# Editing a minibinder against a Sulfurihydrogenibium OB domain protein

The target was the transport-associated OB type 1 domain-containing protein from Sulfurihydrogenibium.

Target sequence: MNTVEGILESFVTADTISNLKIKTELGEFYCLVLETPQTAEYIKVGKNLKLLLKEGDFILTRERIYPFNSFEAKVKEVEVSEILVRVKLTSGKYEFVALITKQEFEHLSIKPEDYVFLFVKATNIILEV

Starting binder: SVAAEKSQLLSKALTEVIELLKDAERAGNREMAEDLANLVRKFVARYPDIKRKFLREGTEAQRAILRKVLQ

Computed backbone of the complex, before any changes:
Amino acid sequence: MNTVEGILESFVTADTISNLKIKTELGEFYCLVLETPQTAEYIKVGKNLKLLLKEGDFILTRERIYPFNSFEAKVKEVEVSEILVRVKLTSGKYEFVALITKQEFEHLSIKPEDYVFLFVKATNIILEV
Amino acid sequence: SVAAEKSQLLSKALTEVIELLKDAERAGNREMAEDLANLVRKFVARYPDIKRKFLREGTEAQRAILRKVLQ
């Protein structure tokens, strides 16, 4: 499980759903939750949050494709198995592990010391409050 | 009470997203359906009491969708 620290910058609530804009050292992350300021006290501008990111939820790209929920990272280590590849990366003070298929790994031609972009969907971000 | 009101709103939230998930599946929008399923999974992990109430009081169709998501 990967963790990024951030601060709730703003949010938009419609009915029972909120789209949270979270400022981090890696950029802006949008996170969708089935909570509102009325049902969840942590939904307050300025709240410190931890973003929990599953290893299998990252999409890796050679170029920046997504304007948010995306950050550049340096590949440090690659552990290749028959079907799966664990990619260890660094970005600023953070270390990440991404789990991708071997087919994706070969398509991307990832090597140690390469720079890639990681993306995570707003629906896949888990908040620790 | 405030606690009862929050519980009612949380139950409404789960019901509404389950209906959206049903609609996405009917439309063949697999990406939207998976995104909504992930919303459901992280929600019920945070609110296990709401999950249990939904499995007790929801319609048969709604309960079946939630069970499939949690497999």
């Amino acid at each position: 499980m990967n963790t990024v620290e951030g601060i709730l910058e703003s949010f938009v609530t419609a009915d029972t759903i909120s789209n949270l804009k979270i400022k981090t050292e890696l950029g802006e992350f949008y996170c969708l939750v089935l909570e509102t300021p009325q049902t969840a006290e942590y939904i307050k501008v300025g709240k410190n949050l931890k973003l929990l990111l599953k290893e299998g939820d990252f999409i890796l790209t050679r170029e920046r494709i997504y304007p948010f929920n995306s950050f550049e990272a340096k590949v440090k280590e690659v552990e290749v198995s028959e079907i799966l590849v664990r990619v260890k990366l660094t970005s600023g003070k953070y270390e990440f592990v991404a789990l991708i298929t071997k087919q994706e790994f070969e398509h991307l031609s990832i090597k140690p010391e390469d720079y890639v972009f990681l993306f995570v969907k707003a629906t896949n971000i888990i908040l620790e409050v | 009470s405030v606690a009862a009101e929050k519980s009612q709103l949380l139950s409404k939230a789960l019901t509404e997203v389950i209906e959206l998930l049903k609609d996405a599946e009917r439309a063949g929008n697999r990406e939207m359906a998976e995104d909504l399923a992930n919303l459901v999974r992280k929600f019920v992990a945070r609110y296990p009491d709401i999950k249990r109430k939904f499995l007790r009081e929801g319609t048969e169709a709604q309960r079946a969708i939630l069970r499939k998501v949690l497999q």

All structures and binding changes described here were computed, not measured.

## Valine 17 to alanine

Changing valine 17 to alanine improved predicted binding relative to the starting design. In the binder's first helix, Val17 had rested against the target's Leu34, and alanine kept that contact with a smaller side chain. Elsewhere, binder Asp35 gained a hydrogen bond to target Thr123 and stopped packing against target Lys121. The trim may have let the helices settle a little differently. This mutant became the current lead.

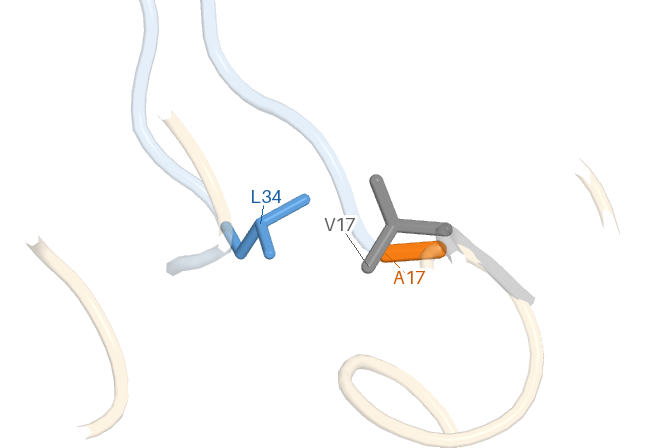
Valine 17 to alanine beside target Leu34, with the old side chain in gray, the new one in orange and the target in blue. These views use one predicted model apiece and draw its polar contacts as dashes; some don't hold up in repeat predictions, and the text doesn't count them.

## Tyrosine 47 to leucine

The tyrosine 47 to leucine mutant was predicted to lose affinity. From a binder loop, Tyr47 had lain against the target's Glu35 and hydrogen bonded to it. Leucine, with neither ring nor hydroxyl, only grazed that glutamate, which probably explains the loss. Binder Asn38 also lost its packing against target Thr123. Tyrosine stayed.

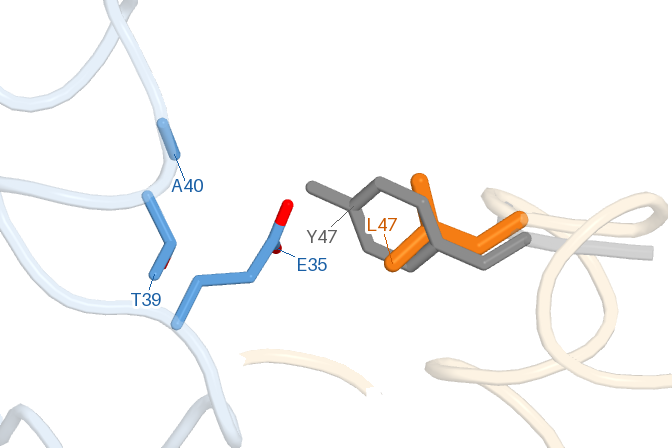
Tyrosine 47 to leucine, with target Glu35, Thr39 and Ala40.

## Alanine 13 to lysine, phenylalanine 43 to tyrosine

With alanine 13 changed to lysine and phenylalanine 43 to tyrosine, computed binding was far worse. Ala13 in the first helix had touched the target's Thr16, and Phe43 in the second had met the target's Leu34. The mutant could not be placed reliably on the target, so its contacts were unknown. A long lysine might have crowded the interface, or the added hydroxyl might have suited a greasy contact poorly. Neither edit was kept.

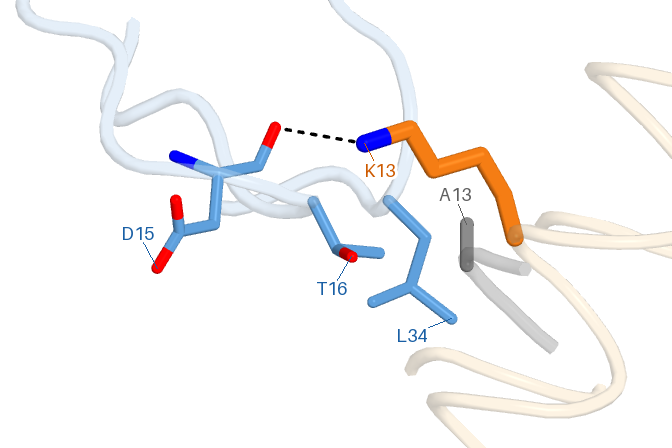
Alanine 13 to lysine, with target Asp15, Thr16 and Leu34.

## Leucine 39 to isoleucine

Bearing isoleucine in place of leucine 39, the binder was expected to bind less strongly than the current lead. This second-helix position touched the target's Leu32, Leu34 and Thr123 both before and after, so the contacts alone did not explain the drop. Isoleucine branches closer to the backbone and may have fitted this largely hydrophobic patch less snugly. The edit was dropped.

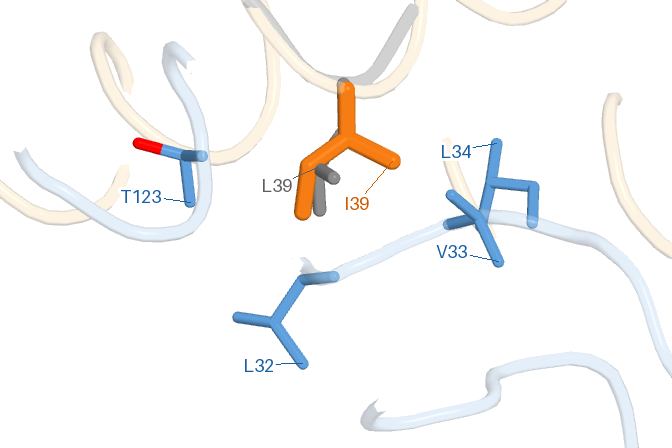
Leucine 39 to isoleucine, with target Leu32, Val33, Leu34 and Thr123.

## Leucine 39 to serine

Changing leucine 39 to serine weakened predicted binding. The small, polar serine still reached the target's Leu34 but lost Leu32 and Thr123, although binder Lys42 picked up packing against that threonine. Together with the isoleucine result, this suggested that the patch needed both the hydrophobic bulk and the shape of leucine, which remained in place.

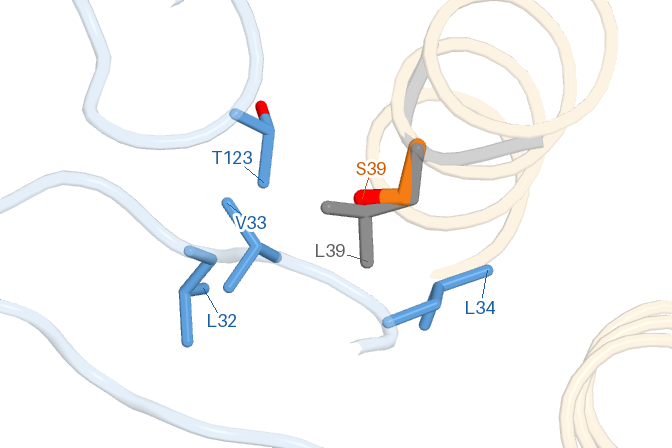
Leucine 39 to serine, with target Leu32, Val33, Leu34 and Thr123.

## Alanine 13 to serine, glutamate 16 to aspartate, glutamate 31 to asparagine

The mutant combining alanine 13 to serine, glutamate 16 to aspartate and glutamate 31 to asparagine lost affinity in the prediction. Serine preserved the contact with target Thr16. The shorter Asp16 gave up the binder's hydrogen bond to that threonine while staying near the like charge of target Asp15. In the second helix, neutral Asn31 lost the salt bridge to target Lys121. Any of these could have contributed, and all three edits were discarded.

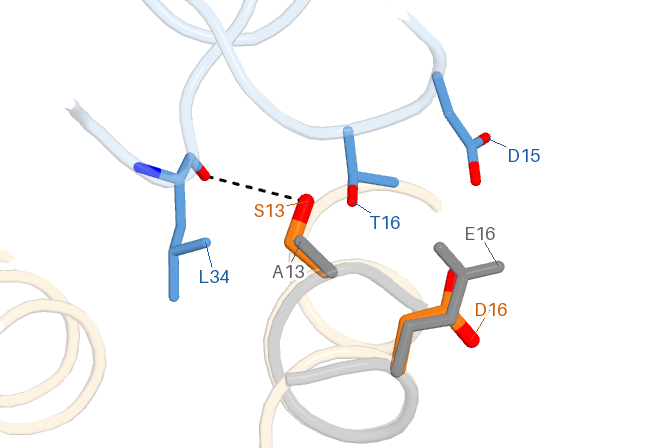
Alanine 13 to serine and glutamate 16 to aspartate, with target Asp15, Thr16 and Leu34.

## Glutamine 8 to arginine, leucine 36 to phenylalanine

With glutamine 8 changed to arginine and leucine 36 to phenylalanine, modelled binding was better. Neither position, in the first and second helices respectively, made lasting contact with the target before or after, so the interface offered no explanation. An effect on the binder's own fold was possible, but the two edits were not tested apart. Both joined Ala17 in the current lead.

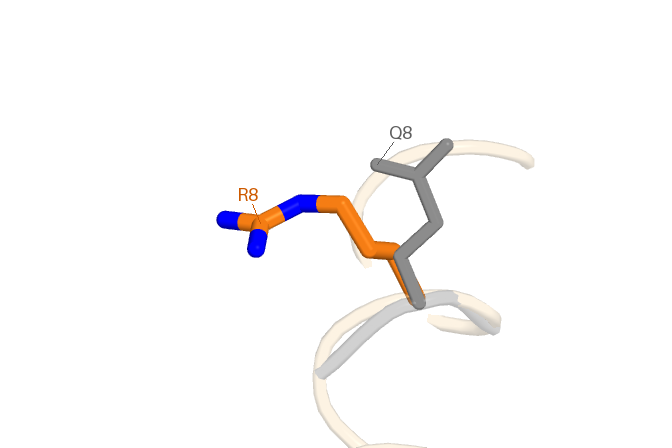
Glutamine 8 to arginine, with no target residue near enough to be drawn.

## Lysine 6 to glutamate, alanine 13 to tyrosine, glutamate 31 to threonine

Carrying lysine 6 to glutamate, alanine 13 to tyrosine and glutamate 31 to threonine, the binder was predicted to bind far less strongly. In the current lead, these positions met the target's Thr39, Thr16 and Lys121, respectively. No trustworthy arrangement emerged for the mutant complex. A bulky ring in alanine's place was a plausible culprit, but the edits also reversed one charge and removed a salt-bridging one. The mutant was set aside.

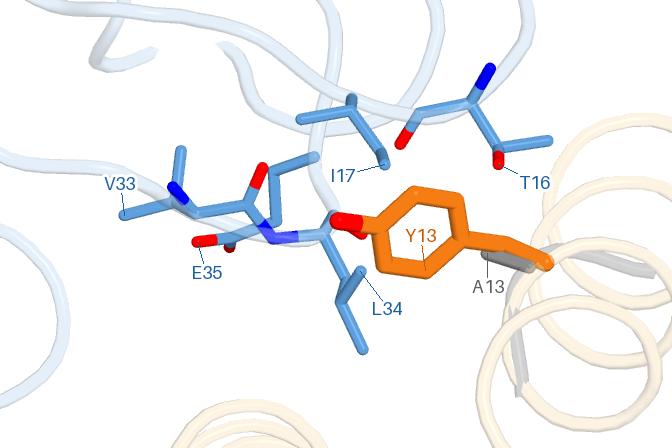
Alanine 13 to tyrosine, laid onto the earlier design's pose, with target Thr16, Ile17, Val33, Leu34 and Glu35.

## Leucine 10 to phenylalanine

Changing leucine 10 to phenylalanine lowered computed affinity relative to the current lead. Both side chains reached from the first helix to the target's Thr39, so no lost contact accounted for the result. The rigid ring added no new partner and perhaps fitted the small threonine less well. Leucine was retained.

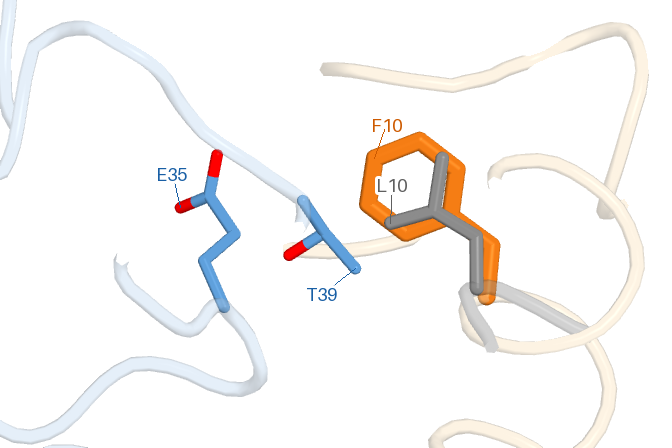
Leucine 10 to phenylalanine, with target Glu35 and Thr39.

## Asparagine 38 to aspartate, leucine 39 to isoleucine, tyrosine 47 to phenylalanine

The mutant with asparagine 38 to aspartate, leucine 39 to isoleucine and tyrosine 47 to phenylalanine was expected to lose a great deal of affinity. Asp38 kept the binder's hydrogen bond to target Asn124 but stopped packing against target Thr123. Ile39 held the same partners as leucine, though it had already fared worse alone. Phe47 still lay against target Glu35, without a hydroxyl to bond to it.

The binder also lost the salt bridge from its Glu31 to target Lys121 and the hydrogen bond from its Asp35 to target Thr123. These scattered losses probably added up, and the current lead stood.

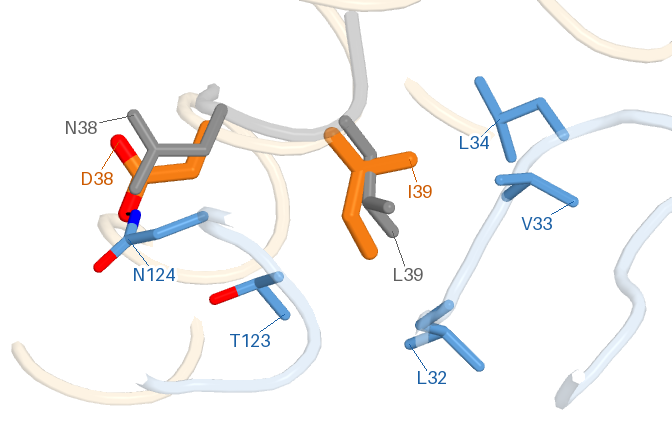
Leucine 39 to isoleucine and asparagine 38 to aspartate, with target Leu32, Leu34, Thr123 and Asn124.

## Alanine 13 to asparagine

With alanine 13 changed to asparagine, predicted binding was far worse. Asparagine still touched the target's Thr16, but neighbouring binder Lys12 no longer did. This edit isolated position 13, and it suggested a tight spot with little room for a larger, polar side chain. That reading also fitted the earlier serine, lysine and tyrosine mutants, although each had carried other edits. Alanine stayed.

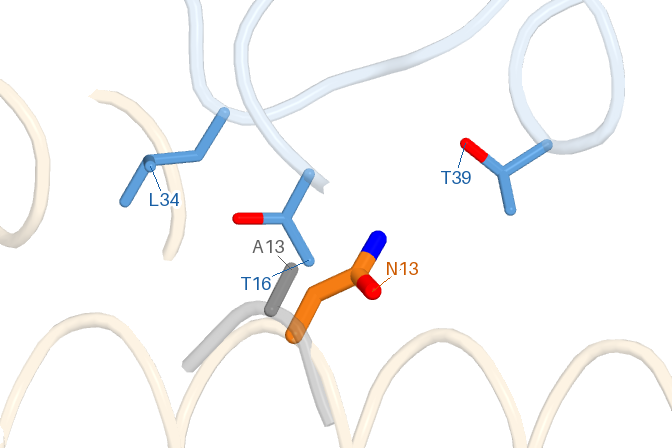
Alanine 13 to asparagine, with target Thr16, Leu34 and Thr39.

## Lysine 12 to methionine, alanine 13 to serine, arginine 46 to glutamine

Bearing lysine 12 to methionine, alanine 13 to serine and arginine 46 to glutamine, the binder bound far less strongly in the model. Met12 lost both the salt bridge to target Asp15 and the contact with target Thr16, which Ser13 still touched. In the second helix, Arg46 had formed a salt bridge with target Glu35 and a hydrogen bond to the backbone of target Leu127. Glutamine managed only a hydrogen bond to the glutamate.

The binder shifted position, and its Lys6 left target Thr39. Removing positive charges opposite the target's acidic loop residues was a likely cause, though no edit could be singled out. None was carried forward.

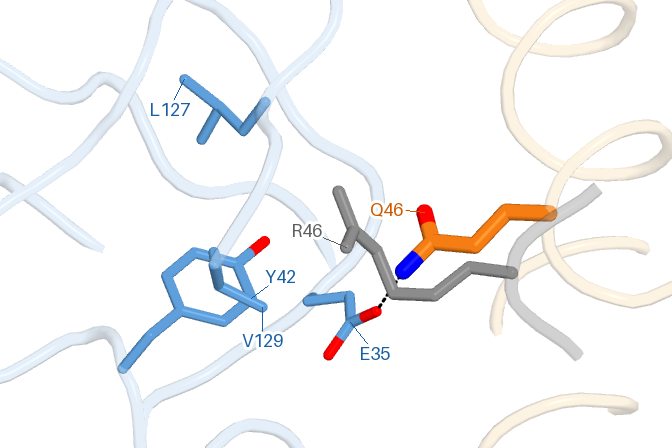
Arginine 46 to glutamine, with target Glu35, Tyr42, Leu127 and Val129.

## Lysine 6 to asparagine, aspartate 35 to asparagine, leucine 39 to valine

Changing lysine 6 to asparagine, aspartate 35 to asparagine and leucine 39 to valine greatly weakened predicted binding. Where Lys6 had leaned on target Thr39, asparagine only brushed it and target Gln38. Binder Asn35 traded the salt bridge with target Lys121 for a hydrogen bond, and still touched target Thr123 without bonding to it. The shorter Val39 kept target Leu34 and Thr123 but lost Leu32. Each edit thinned the interface, so the blame may have been shared, and all were dropped.

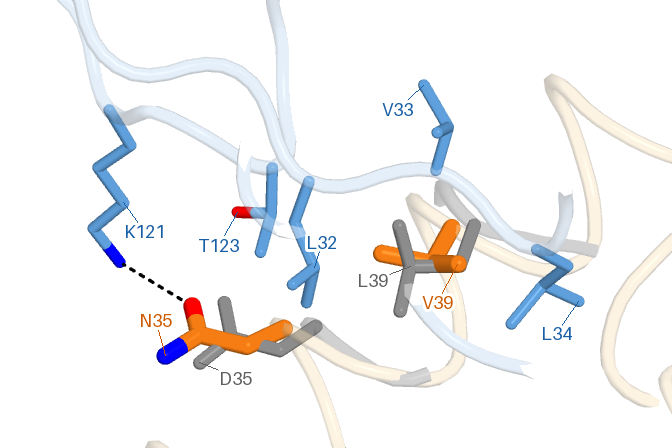
Leucine 39 to valine and aspartate 35 to asparagine, with target Leu32, Leu34, Lys121 and Thr123.

## Threonine 59 to serine

The threonine 59 to serine mutant was predicted to keep about the affinity of the current lead. Neither side chain engaged the target from this binder loop, so losing a methyl group there presumably mattered little. The edit was not adopted.

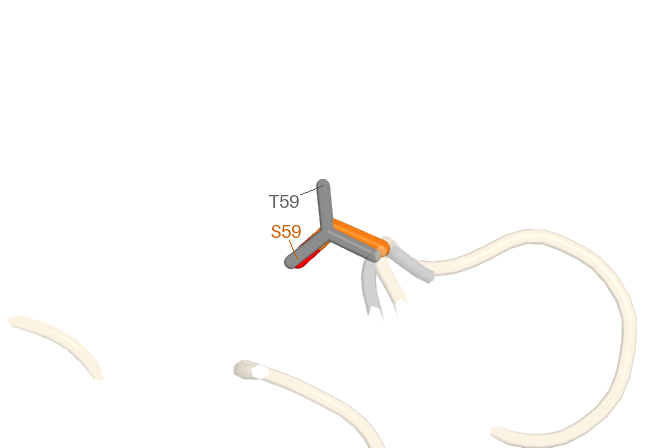
Threonine 59 to serine, with no target residue close enough to show.

## Asparagine 38 to serine, valine 40 to isoleucine, phenylalanine 54 to valine

With asparagine 38 changed to serine, valine 40 to isoleucine and phenylalanine 54 to valine, computed binding was better. The smaller Ser38 preserved both the packing against target Thr123 and the hydrogen bond to target Asn124. Ile40, like valine before it, only skimmed target Leu34, while position 54 in the third helix had no stable target contact either way. Binder Lys42 lost its packing against target Ile126. The contacts did not explain the gain, and no single edit could be credited. All three entered the current lead.

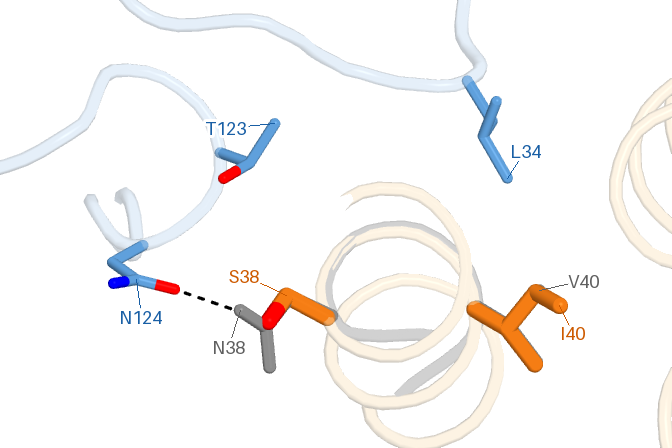
Asparagine 38 to serine and valine 40 to isoleucine, with target Leu34, Thr123 and Asn124.

## Leucine 10 to serine, lysine 42 to phenylalanine

Carrying leucine 10 to serine and lysine 42 to phenylalanine, the binder was expected to bind much less strongly. Leu10 had rested on target Thr39, while Lys42 in the second helix had hydrogen bonded to the backbone of target Leu32, Thr123 and Ile125. The mutant's placement was too uncertain to read new contacts. A phenylalanine side chain cannot donate those bonds and serine offers little hydrophobic surface, so either edit might have hurt. Both were discarded.

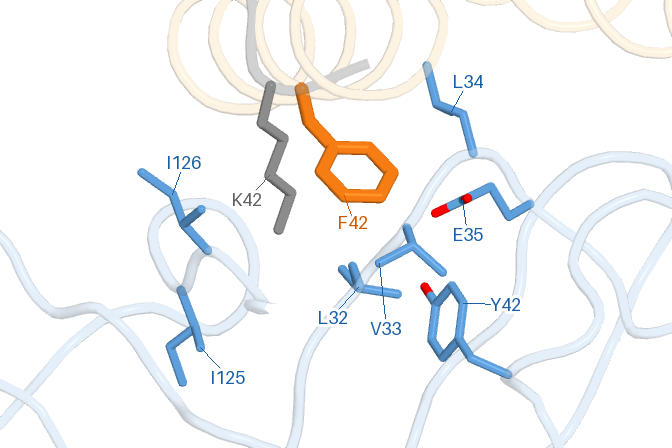
Lysine 42 to phenylalanine, laid onto the earlier design's pose, with target Leu32, Leu34, Ile125 and Ile126.

## What the target wanted from a binder

The best design carried six edits: glutamine 8 to arginine, valine 17 to alanine, leucine 36 to phenylalanine, asparagine 38 to serine, valine 40 to isoleucine and phenylalanine 54 to valine. Its predicted binding was far better than that of the starting design, and its interface was modelled with confidence.

Final binder: SVAAEKSRLLSKALTEAIELLKDAERAGNREMAEDFASLIRKFVARYPDIKRKVLREGTEAQRAILRKVLQ

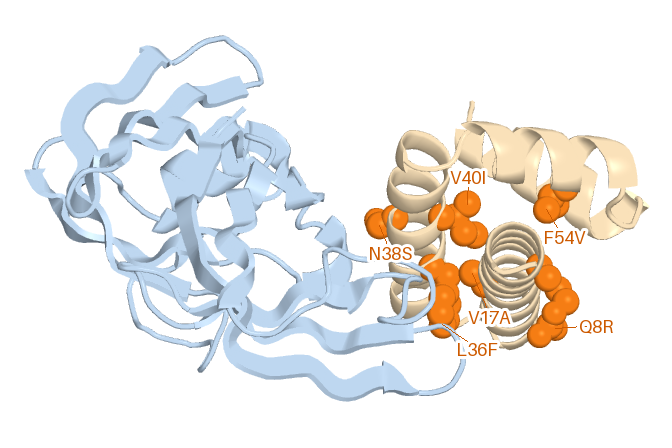
The final complex, with the target in pale blue, the binder in pale orange and the side chains that differ from the start as orange spheres.

The predictions favored a closely fitted hydrophobic centre. Binder Leu39 covered target Leu32, Leu34 and Thr123, with binder Phe43 and a small Ala17 also meeting Leu34. Along the binder's first helix, alanine suited position 13 against target Thr16, and Leu10 joined Lys6 and Leu9 against target Thr39.

Around that centre, the favored designs kept complementary charges and hydrogen bonds, though most were tested only in combined edits. Binder Lys12 faced target Asp15, binder Glu31 and Asp35 faced target Lys121, and binder Arg46 and Tyr47 held target Glu35. The binder's Glu16 bonded to target Thr16, its Ser38 to target Asn124, and its Lys42 to the target's backbone.

The predictions argued against enlarging the binder's Ala13, reshaping or shrinking its Leu39, putting a ring at position 10, or stripping away the charges and hydrogen-bonding groups that faced the target.